Designing a nanobody against HspR

The target is HspR, a MerR family transcriptional regulator and heat shock protein from Armatimonadota, or possibly one domain of it. Its site is a mostly helical surface that mixes nonpolar and charged side chains. All structures and binding effects here are computed, so they are plausible estimates rather than measurements.

Target sequence: MPHNENEPVYVISVAARLAGLPCWVLRVLDQEGIVVPRRTDSNRRLYSDSDIVTLARVRHLTEERGVNIAGVKVILELEQERVVEQERTESNQQNDLPIPRQD

Starting nanobody: QVQLVESGGGLVQAGGSLRLSCAASGRNFRIENAGWFRQAPGKEREFVAVVLSRSGSTDYAHSVKGRFTISRDNAKNTVYLQMNSLKPEDTAVYYCAVLTVTGSGDYSLYWGQGTQVTVSS

In silico complex, binder last:
């Protein structure tokens, strides 16, 4: 049966393999509050489908755009802000990182 | 929207072989990573195999190494799992998982509905 995309069901090794990241990166992302999995009673990390999608975005930023983990945190935080969409398009000439665009 | 269709499951004697297929259909996507997972009754879903897009790198659960081979055909957007030397403990519902990316860089994760594999002794 399919499951809810927000249901935390995957242990770190599964999430890491699907996202294409090392487990230590997932642990850092958890410690930094960037991708925070749910914890079981035995303190295992459980990731959801949605978490894996976010992890894939992290992999893209780090491996294809050369962004370090600290930069990933800032970029993801800026992407969450509602006001970002208006002011970011006008301030594109500074050191701001590009936001993916729809065709 | 991407749809996944698994096929190839069934009942097989211990020592036999099956080949699972997972065909992805839709528009404007590429498969980035893909994997096979399985779930036996009363157990958690467990990792079986994964293939990564760029390097073609594969990885396997220890319990299936040397017996199972994951592969992909990018032209057909299809992922395969060749299962040889099957054992009763391989009995499970097998699910494919496909991480896709669009031309605009949007990632999505899709799961198939599952296909039953039953290995009898």
């Amino acid at each position: 049966m399919p499951h809810n995309e927000n249901e935390p069901v995957y242990v770190i090794s599964v999430a890491a393999r699907l996202a294409g990241l090392p487990c230590w990166v997932l642990r850092v992302l958890d410690q930094e509050g960037i991708v925070v999995p749910r914890r079981t009673d035995s303190n295992r990390r459980l990731y959801s489908d949605s978490d894996i999608v976010t992890l894939a975005r992290v992999r893209h930023l780090t491996e294809e755009r050369g962004v370090n983990i600290a930069g990933v945190k800032v970029i993801l935080e800026l992407e969450q802000e509602r006001v970002v969409e208006q002011e970011r398009t006008e301030s594109n000439q500074q050191n701001d990182l590009p936001i993916p665009r729809q065709d | 929207q991407v749809q996944l269709v698994e096929s190839g499951g069934g009942l097989v004697q211990a020592g036999g072989s099956l080949r699972l297929s997972c065909a992805a259909s839709g528009r404007n996507f590429r498969i980035e990573n893909a994997g096979w997972f399985r779930q036996a009754p009363g157990k958690e879903r467990e990792f079986v195999a994964v293939v990564l897009s760029r390097s073609g790198s594969t990885d396997y659960a220890h319990s299936v190494k040397g017996r199972f081979t994951i592969s992909r055909d990018n032209a057909k957007n299809t992922v395969y799992l060749q299962m040889n030397s099957l054992k009763p403990e391989d009995t499970a519902v097998y699910y494919c998982a496909v991480l896709t990316v669009t031309g605009s860089g949007d990632y999505s994760l899709y799961w198939g509905q599952g296909t039953q594999v039953t290995v009898s002794s």

The site comprises target V14, R17, L18, A19, D49, I52, V53, A56, R57, R59, H60 and E64 in helices, plus Y10 and G20 in loops. Substitutions are made in the nanobody, whose binding loops are CDR1, CDR2 and CDR3. Each design is built on and compared with the template, the best design so far, initially the starting nanobody.

What does S104->G/Y107->E/L109->D do in CDR3? The modelled interface deteriorates. In the template, Y107 rests on target A56, R57 and H60, and L109 on target L18, D49 and I52, while S104 has no steady partner. The new pose is uncertain, but acids probably suit the nonpolar surface near target D49 poorly.

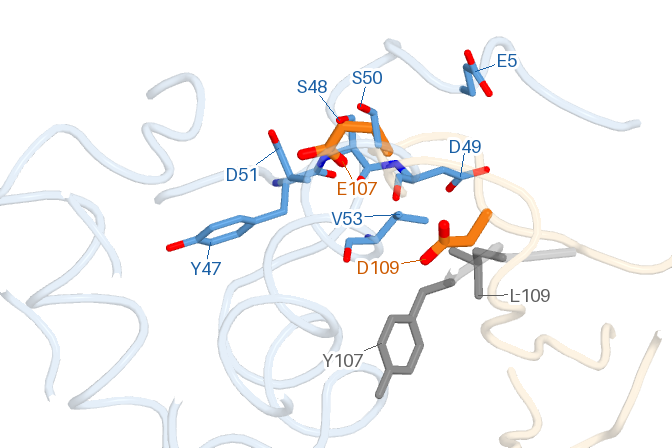
L109->D and Y107->E are overlaid on the template's pose near target D49 and V53, with old side chains gray, new ones orange and target residues blue. Throughout, dashed lines are the polar contacts of just the one model drawn; the text counts only contacts that most of the models share.

How does E32->Q/D106->T/Y107->L fare? The modelled interaction gets much weaker, with no reliable pose. Binder position 32 in CDR1 loses the charge that paired with target R59, and position 107 loses its ring; D106 had no stable contact. No single substitution can be blamed.

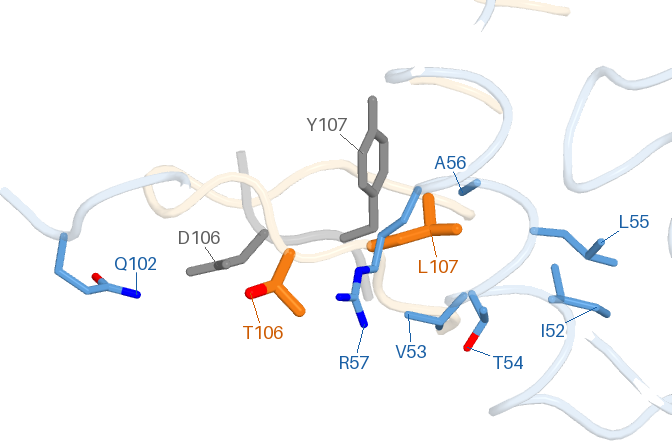
Y107->L and D106->T are overlaid on the template's pose near target V53, A56 and R57.

What comes of N33->R/Y107->R? The modelled interface improves greatly, and this design becomes the template. In CDR1, R33 keeps the asparagine's hydrogen bond to the target L18 backbone and adds packing against target L18, A19 and G20, plausibly through its longer reach. Binder R107 lies on target A56 and H60 and hydrogen bonds to the histidine. Both arginines sit near positive target charges, yet either could be helping.

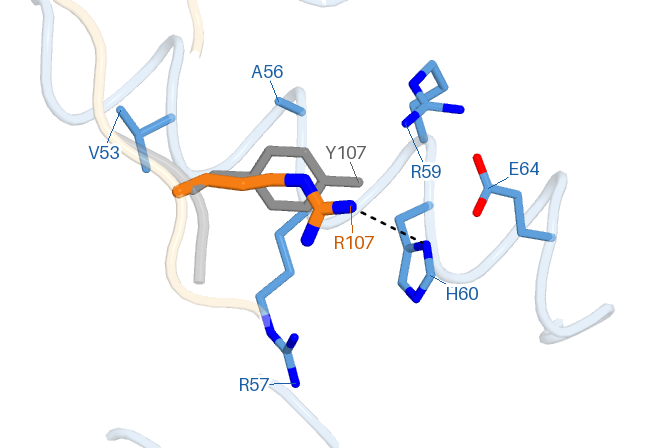
Y107->R is shown with target A56, R57, R59 and H60.

What about R33->D/R107->Y? The modelled interaction weakens sharply, leaving no dependable pose. Tyrosine already fitted position 107 in the starting nanobody, so suspicion falls on binder D33, whose short, acidic side chain cannot donate a hydrogen bond to the target backbone.

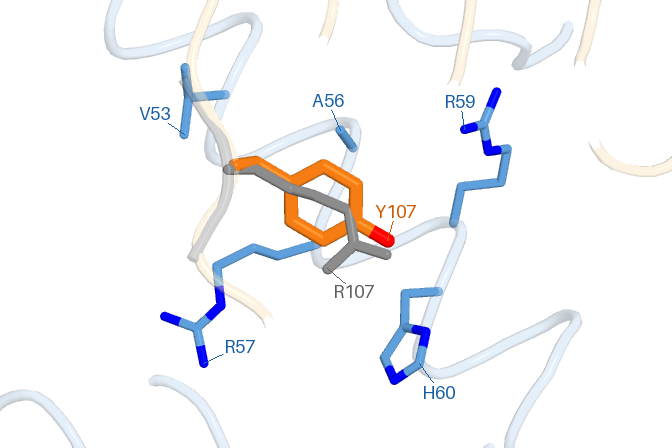
R107->Y appears beside target A56, R57 and H60.

Where does V50->A/L52->F/R107->Y lead? The modelled interaction gets stronger, and all three substitutions enter the template. In CDR2, F52 lies against target G20 and R59, where leucine had no steady contact, while A50 gives up valine's faint touch on target R17. Binder Y107 covers target A56 and R57. Binder R33 gains a hydrogen bond to the target R17 backbone and leaves the vicinity of target R59, though it stops packing against target L18. The new ring at 52 is a plausible but unisolated cause.

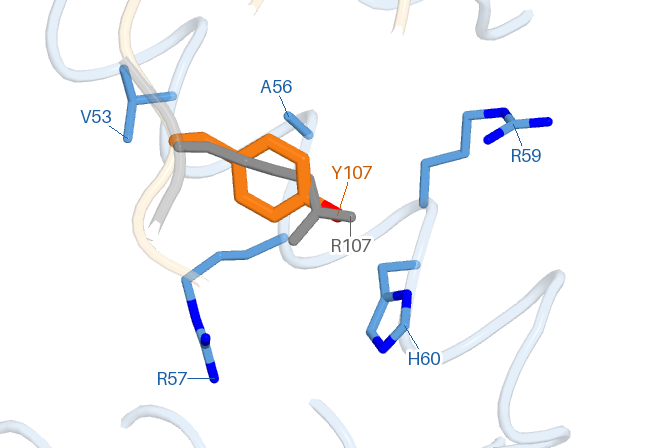
R107->Y is drawn among target V53, A56, R57 and H60.

What follows from E32->D/L99->Y/S108->Y? The modelled interface deteriorates severely, and no pose is trustworthy. In the template's CDR3, L99 meets target A56 and S108 grazes target V53, so tyrosines might crowd that helix. The shorter binder D32 might also struggle to reach target R59.

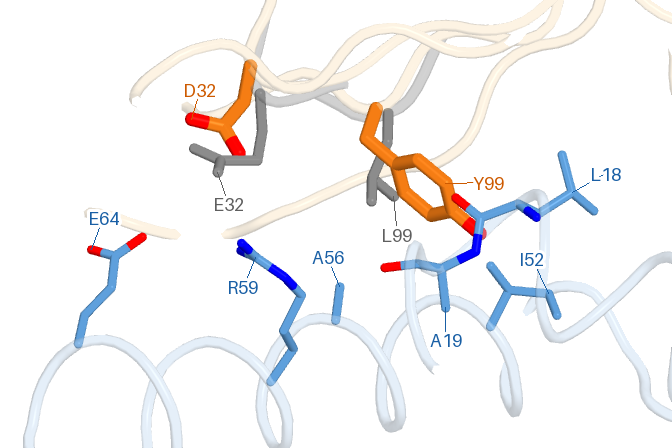
L99->Y and E32->D are overlaid on the template's pose near target A56, R59 and E64.

How does R33->E/Y107->R/L109->V turn out? The modelled interaction is far weaker, and the nanobody sits differently. Its E33 and V109 now meet target W24, and its R107 pairs with the target's E32. Losing R33's hydrogen bonds and shrinking L109, which covered target Y10, L18 and I52, may undermine the original placement.

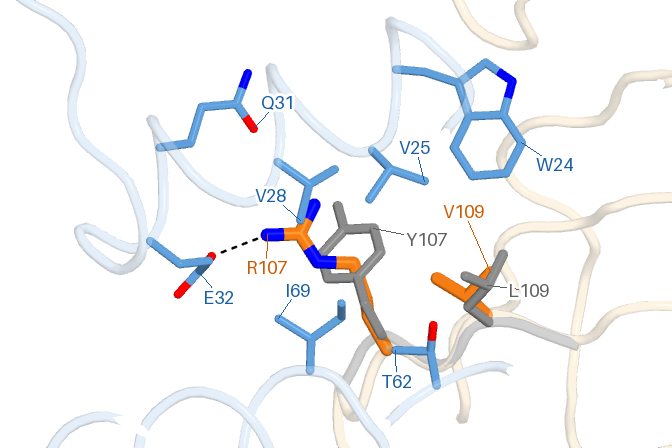
Y107->R and L109->V appear near target W24, V25, E32 and I69, with the template overlaid on this design's pose.

What effect does E32->A/S108->G have? The modelled interface is about as good as before, and the template stays. Binder A32 loses the salt bridge to target R59 but also escapes the like charge of target E64, so the effects may cancel. Binder G108 skims target V53 as serine did.

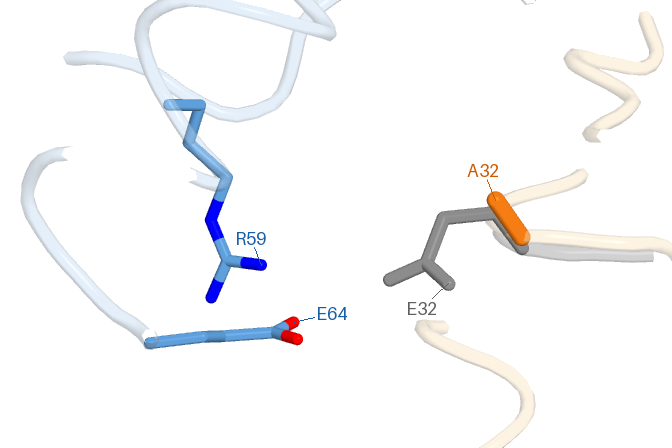
E32->A is shown with target R59 and E64.

What happens with D59->G/L99->F/Y107->F? The modelled interface deteriorates markedly and the pose changes. The salt bridge from D59 in CDR2 to target R17 disappears, and binder positions 99 and 107 leave target A56 for the area around target E79. The missing bridge, the extra bulk at 99, or both may be responsible.

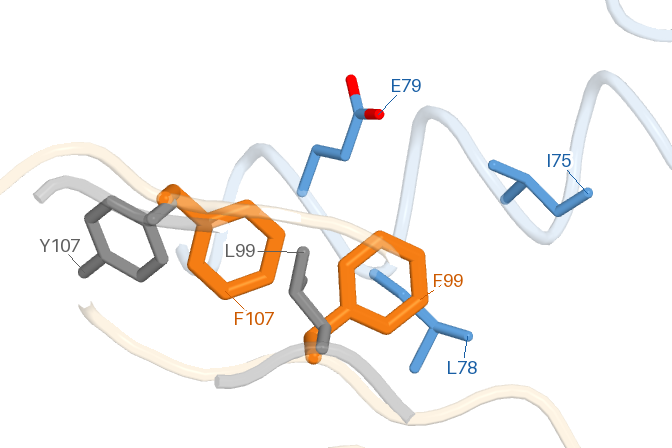
Y107->F and L99->F appear near target I75, L78 and E79, with the template overlaid on this design's pose.

And D59->S/Y107->Q? The modelled interaction gets much weaker. Binder S59 only brushes target R17, and Q107 only grazes target V53, A56 and R57. A charge pair and a ring's broad packing vanish together, and either could matter.

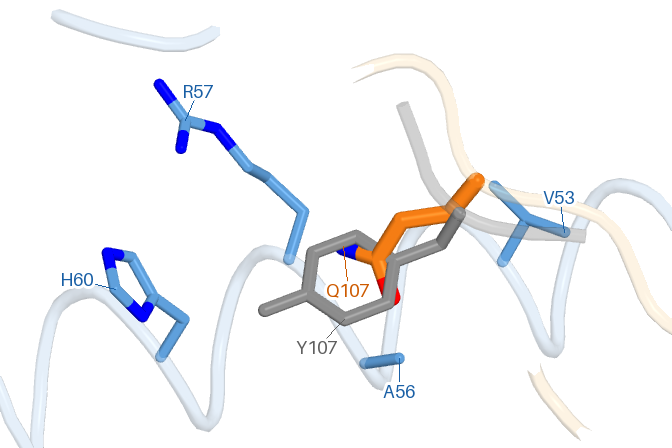
Y107->Q is drawn beside target V53, A56 and R57.

How does F52->Y/G105->L compare? The modelled interaction is essentially unchanged, so neither substitution is kept. Binder Y52 stays against target R59 and hydrogen bonds to it and to the target G20 backbone. Binder L105 reaches target R57 and H60, where glycine had no steady partner. The contacts do not explain why these additions bring no gain.

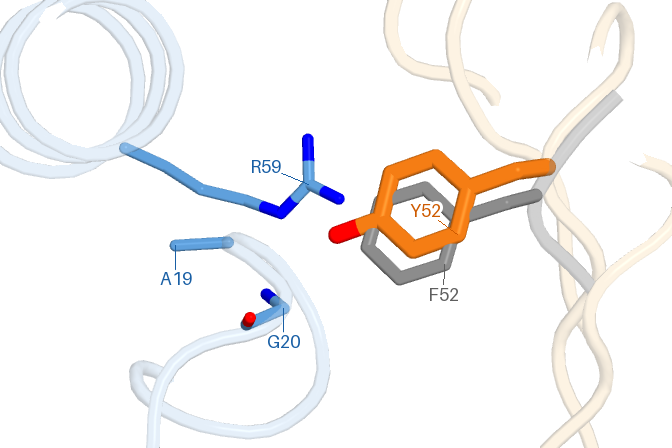
F52->Y is shown with target A19, G20 and R59.

What does R33->N/Y107->R bring? The modelled interface deteriorates greatly. Binder N33 hydrogen bonds to the backbone of target L18 and A19 but loses target R17 and G20, and binder F52 slips off target R59. Binder R107 sits near the like charge of target R57. Since an earlier template accommodated R107, losing R33 seems the likelier cause.

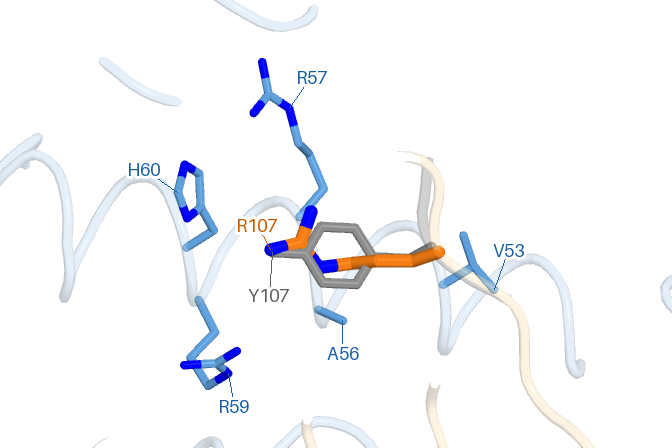
Y107->R appears among target A56, R57 and H60.

What is the result of F52->I/A97->L/Y107->S? A far weaker modelled interaction, with no credible pose. The binder loses the rings that covered target G20 and R59 and target A56 and R57. Leucine at 97 in CDR3 might also crowd target L18, which alanine just touched.

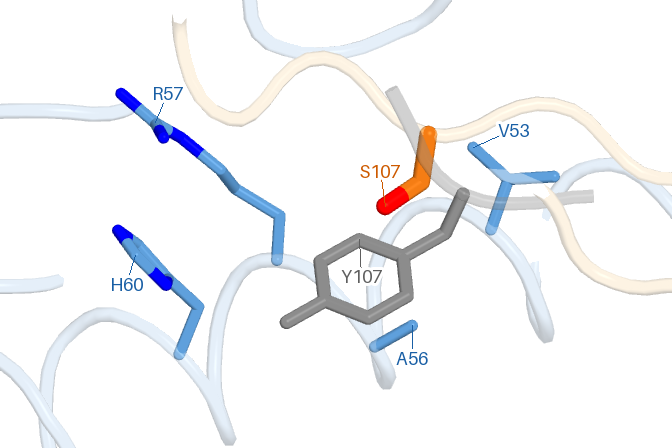
Y107->S is drawn with target V53, A56, R57 and H60.

How does the nanobody respond to R33->K/L99->E/Y107->W? Its modelled interface deteriorates steeply. Binder K33 preserves the backbone hydrogen bonds and W107 covers target A56, R57 and H60, but E99 makes only glancing contacts. Binder E32, F52 and L109 lose target R59, G20 and L18, respectively. A charge at the largely nonpolar spot facing position 99 may disturb its neighbours.

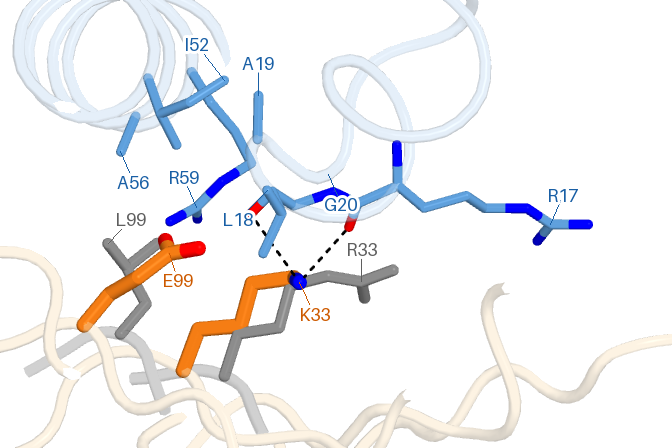
R33->K and L99->E are shown near target R17, L18, G20 and A56.

What about R54->S/Y107->K? The modelled interaction holds roughly level, and the template is retained. In CDR2, S54 gives up the salt bridge to target E64, while binder K107 lies on target A56 and R57 as tyrosine did. This suggests that the bridge is dispensable and that lysine's long carbon chain can stand in for the ring.

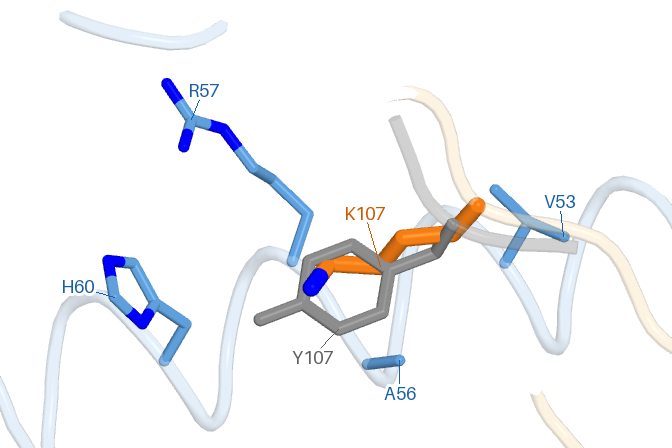
Y107->K appears beside target A56, R57 and H60.

Where does D59->H/Y107->L lead? The modelled interaction weakens drastically, and the pose is unresolved. The binder loses both its acid opposite target R17 and its ring against target A56 and R57, so their effects cannot be separated.

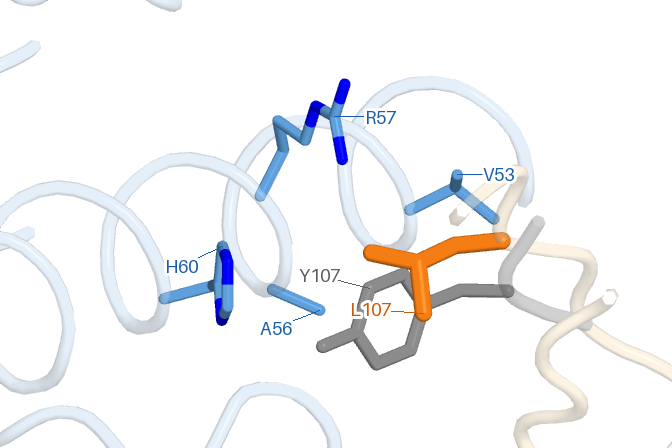
Y107->L is shown among target V53, A56, R57 and H60.

How does F52->L/D59->N fare? The modelled interface deteriorates. Binder L52 scarcely reaches target R59, binder N59 merely brushes target R17, and binder R33 loses its hydrogen bond to target L18. Asparagine resembles aspartate in size, hinting that charge matters at 59, though the lost ring may contribute.

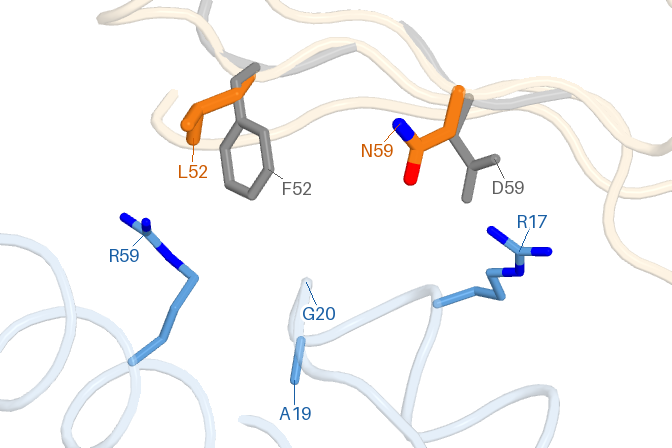
F52->L and D59->N are drawn with target R17, G20 and R59.

The best design overall carries N33->R/V50->A/L52->F, with position 107 back at its original tyrosine. Its modelled interface is far better than the starting one and is predicted with confidence.

Final nanobody: QVQLVESGGGLVQAGGSLRLSCAASGRNFRIERAGWFRQAPGKEREFVAAVFSRSGSTDYAHSVKGRFTISRDNAKNTVYLQMNSLKPEDTAVYYCAVLTVTGSGDYSLYWGQGTQVTVSS

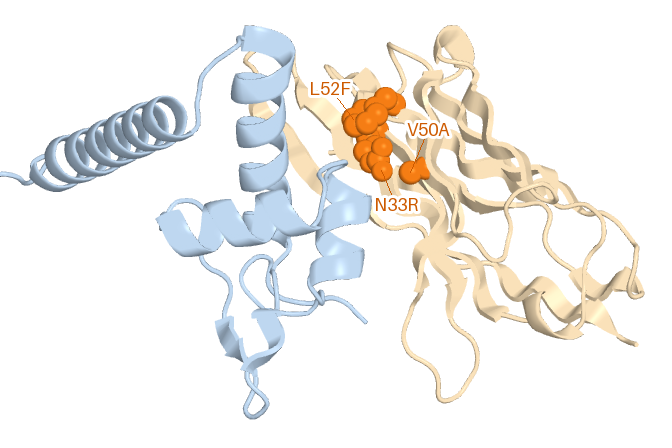
The whole final complex shows the target in pale blue and the nanobody in pale orange, with N33->R/V50->A/L52->F as orange spheres.

What does this target want from a binder? The predictions favor arginine at binder position 33, donating hydrogen bonds to the backbone of target R17 and L18. They also favor phenylalanine or tyrosine at 52, against target G20 and R59, and aspartate at 59, paired with target R17. Binder leucines 99 and 109 cover target A56 and the patch of target Y10, L18 and I52. The nanobody's framework residues F37, F47 and W111, never varied, add aromatic packing around target Y10, V14, R17 and L18. Binder position 107 accommodates tyrosine, lysine or, in one setting, arginine along target A56, while the salt bridges from binder 32 and 54 appear optional.

The predictions disfavor short or acidic side chains at binder position 33, removal of the acid at 59, acids at 99, 107 or 109, and aromatic bulk at 99. Because every design changes several residues at once, these preferences remain inferences from combinations.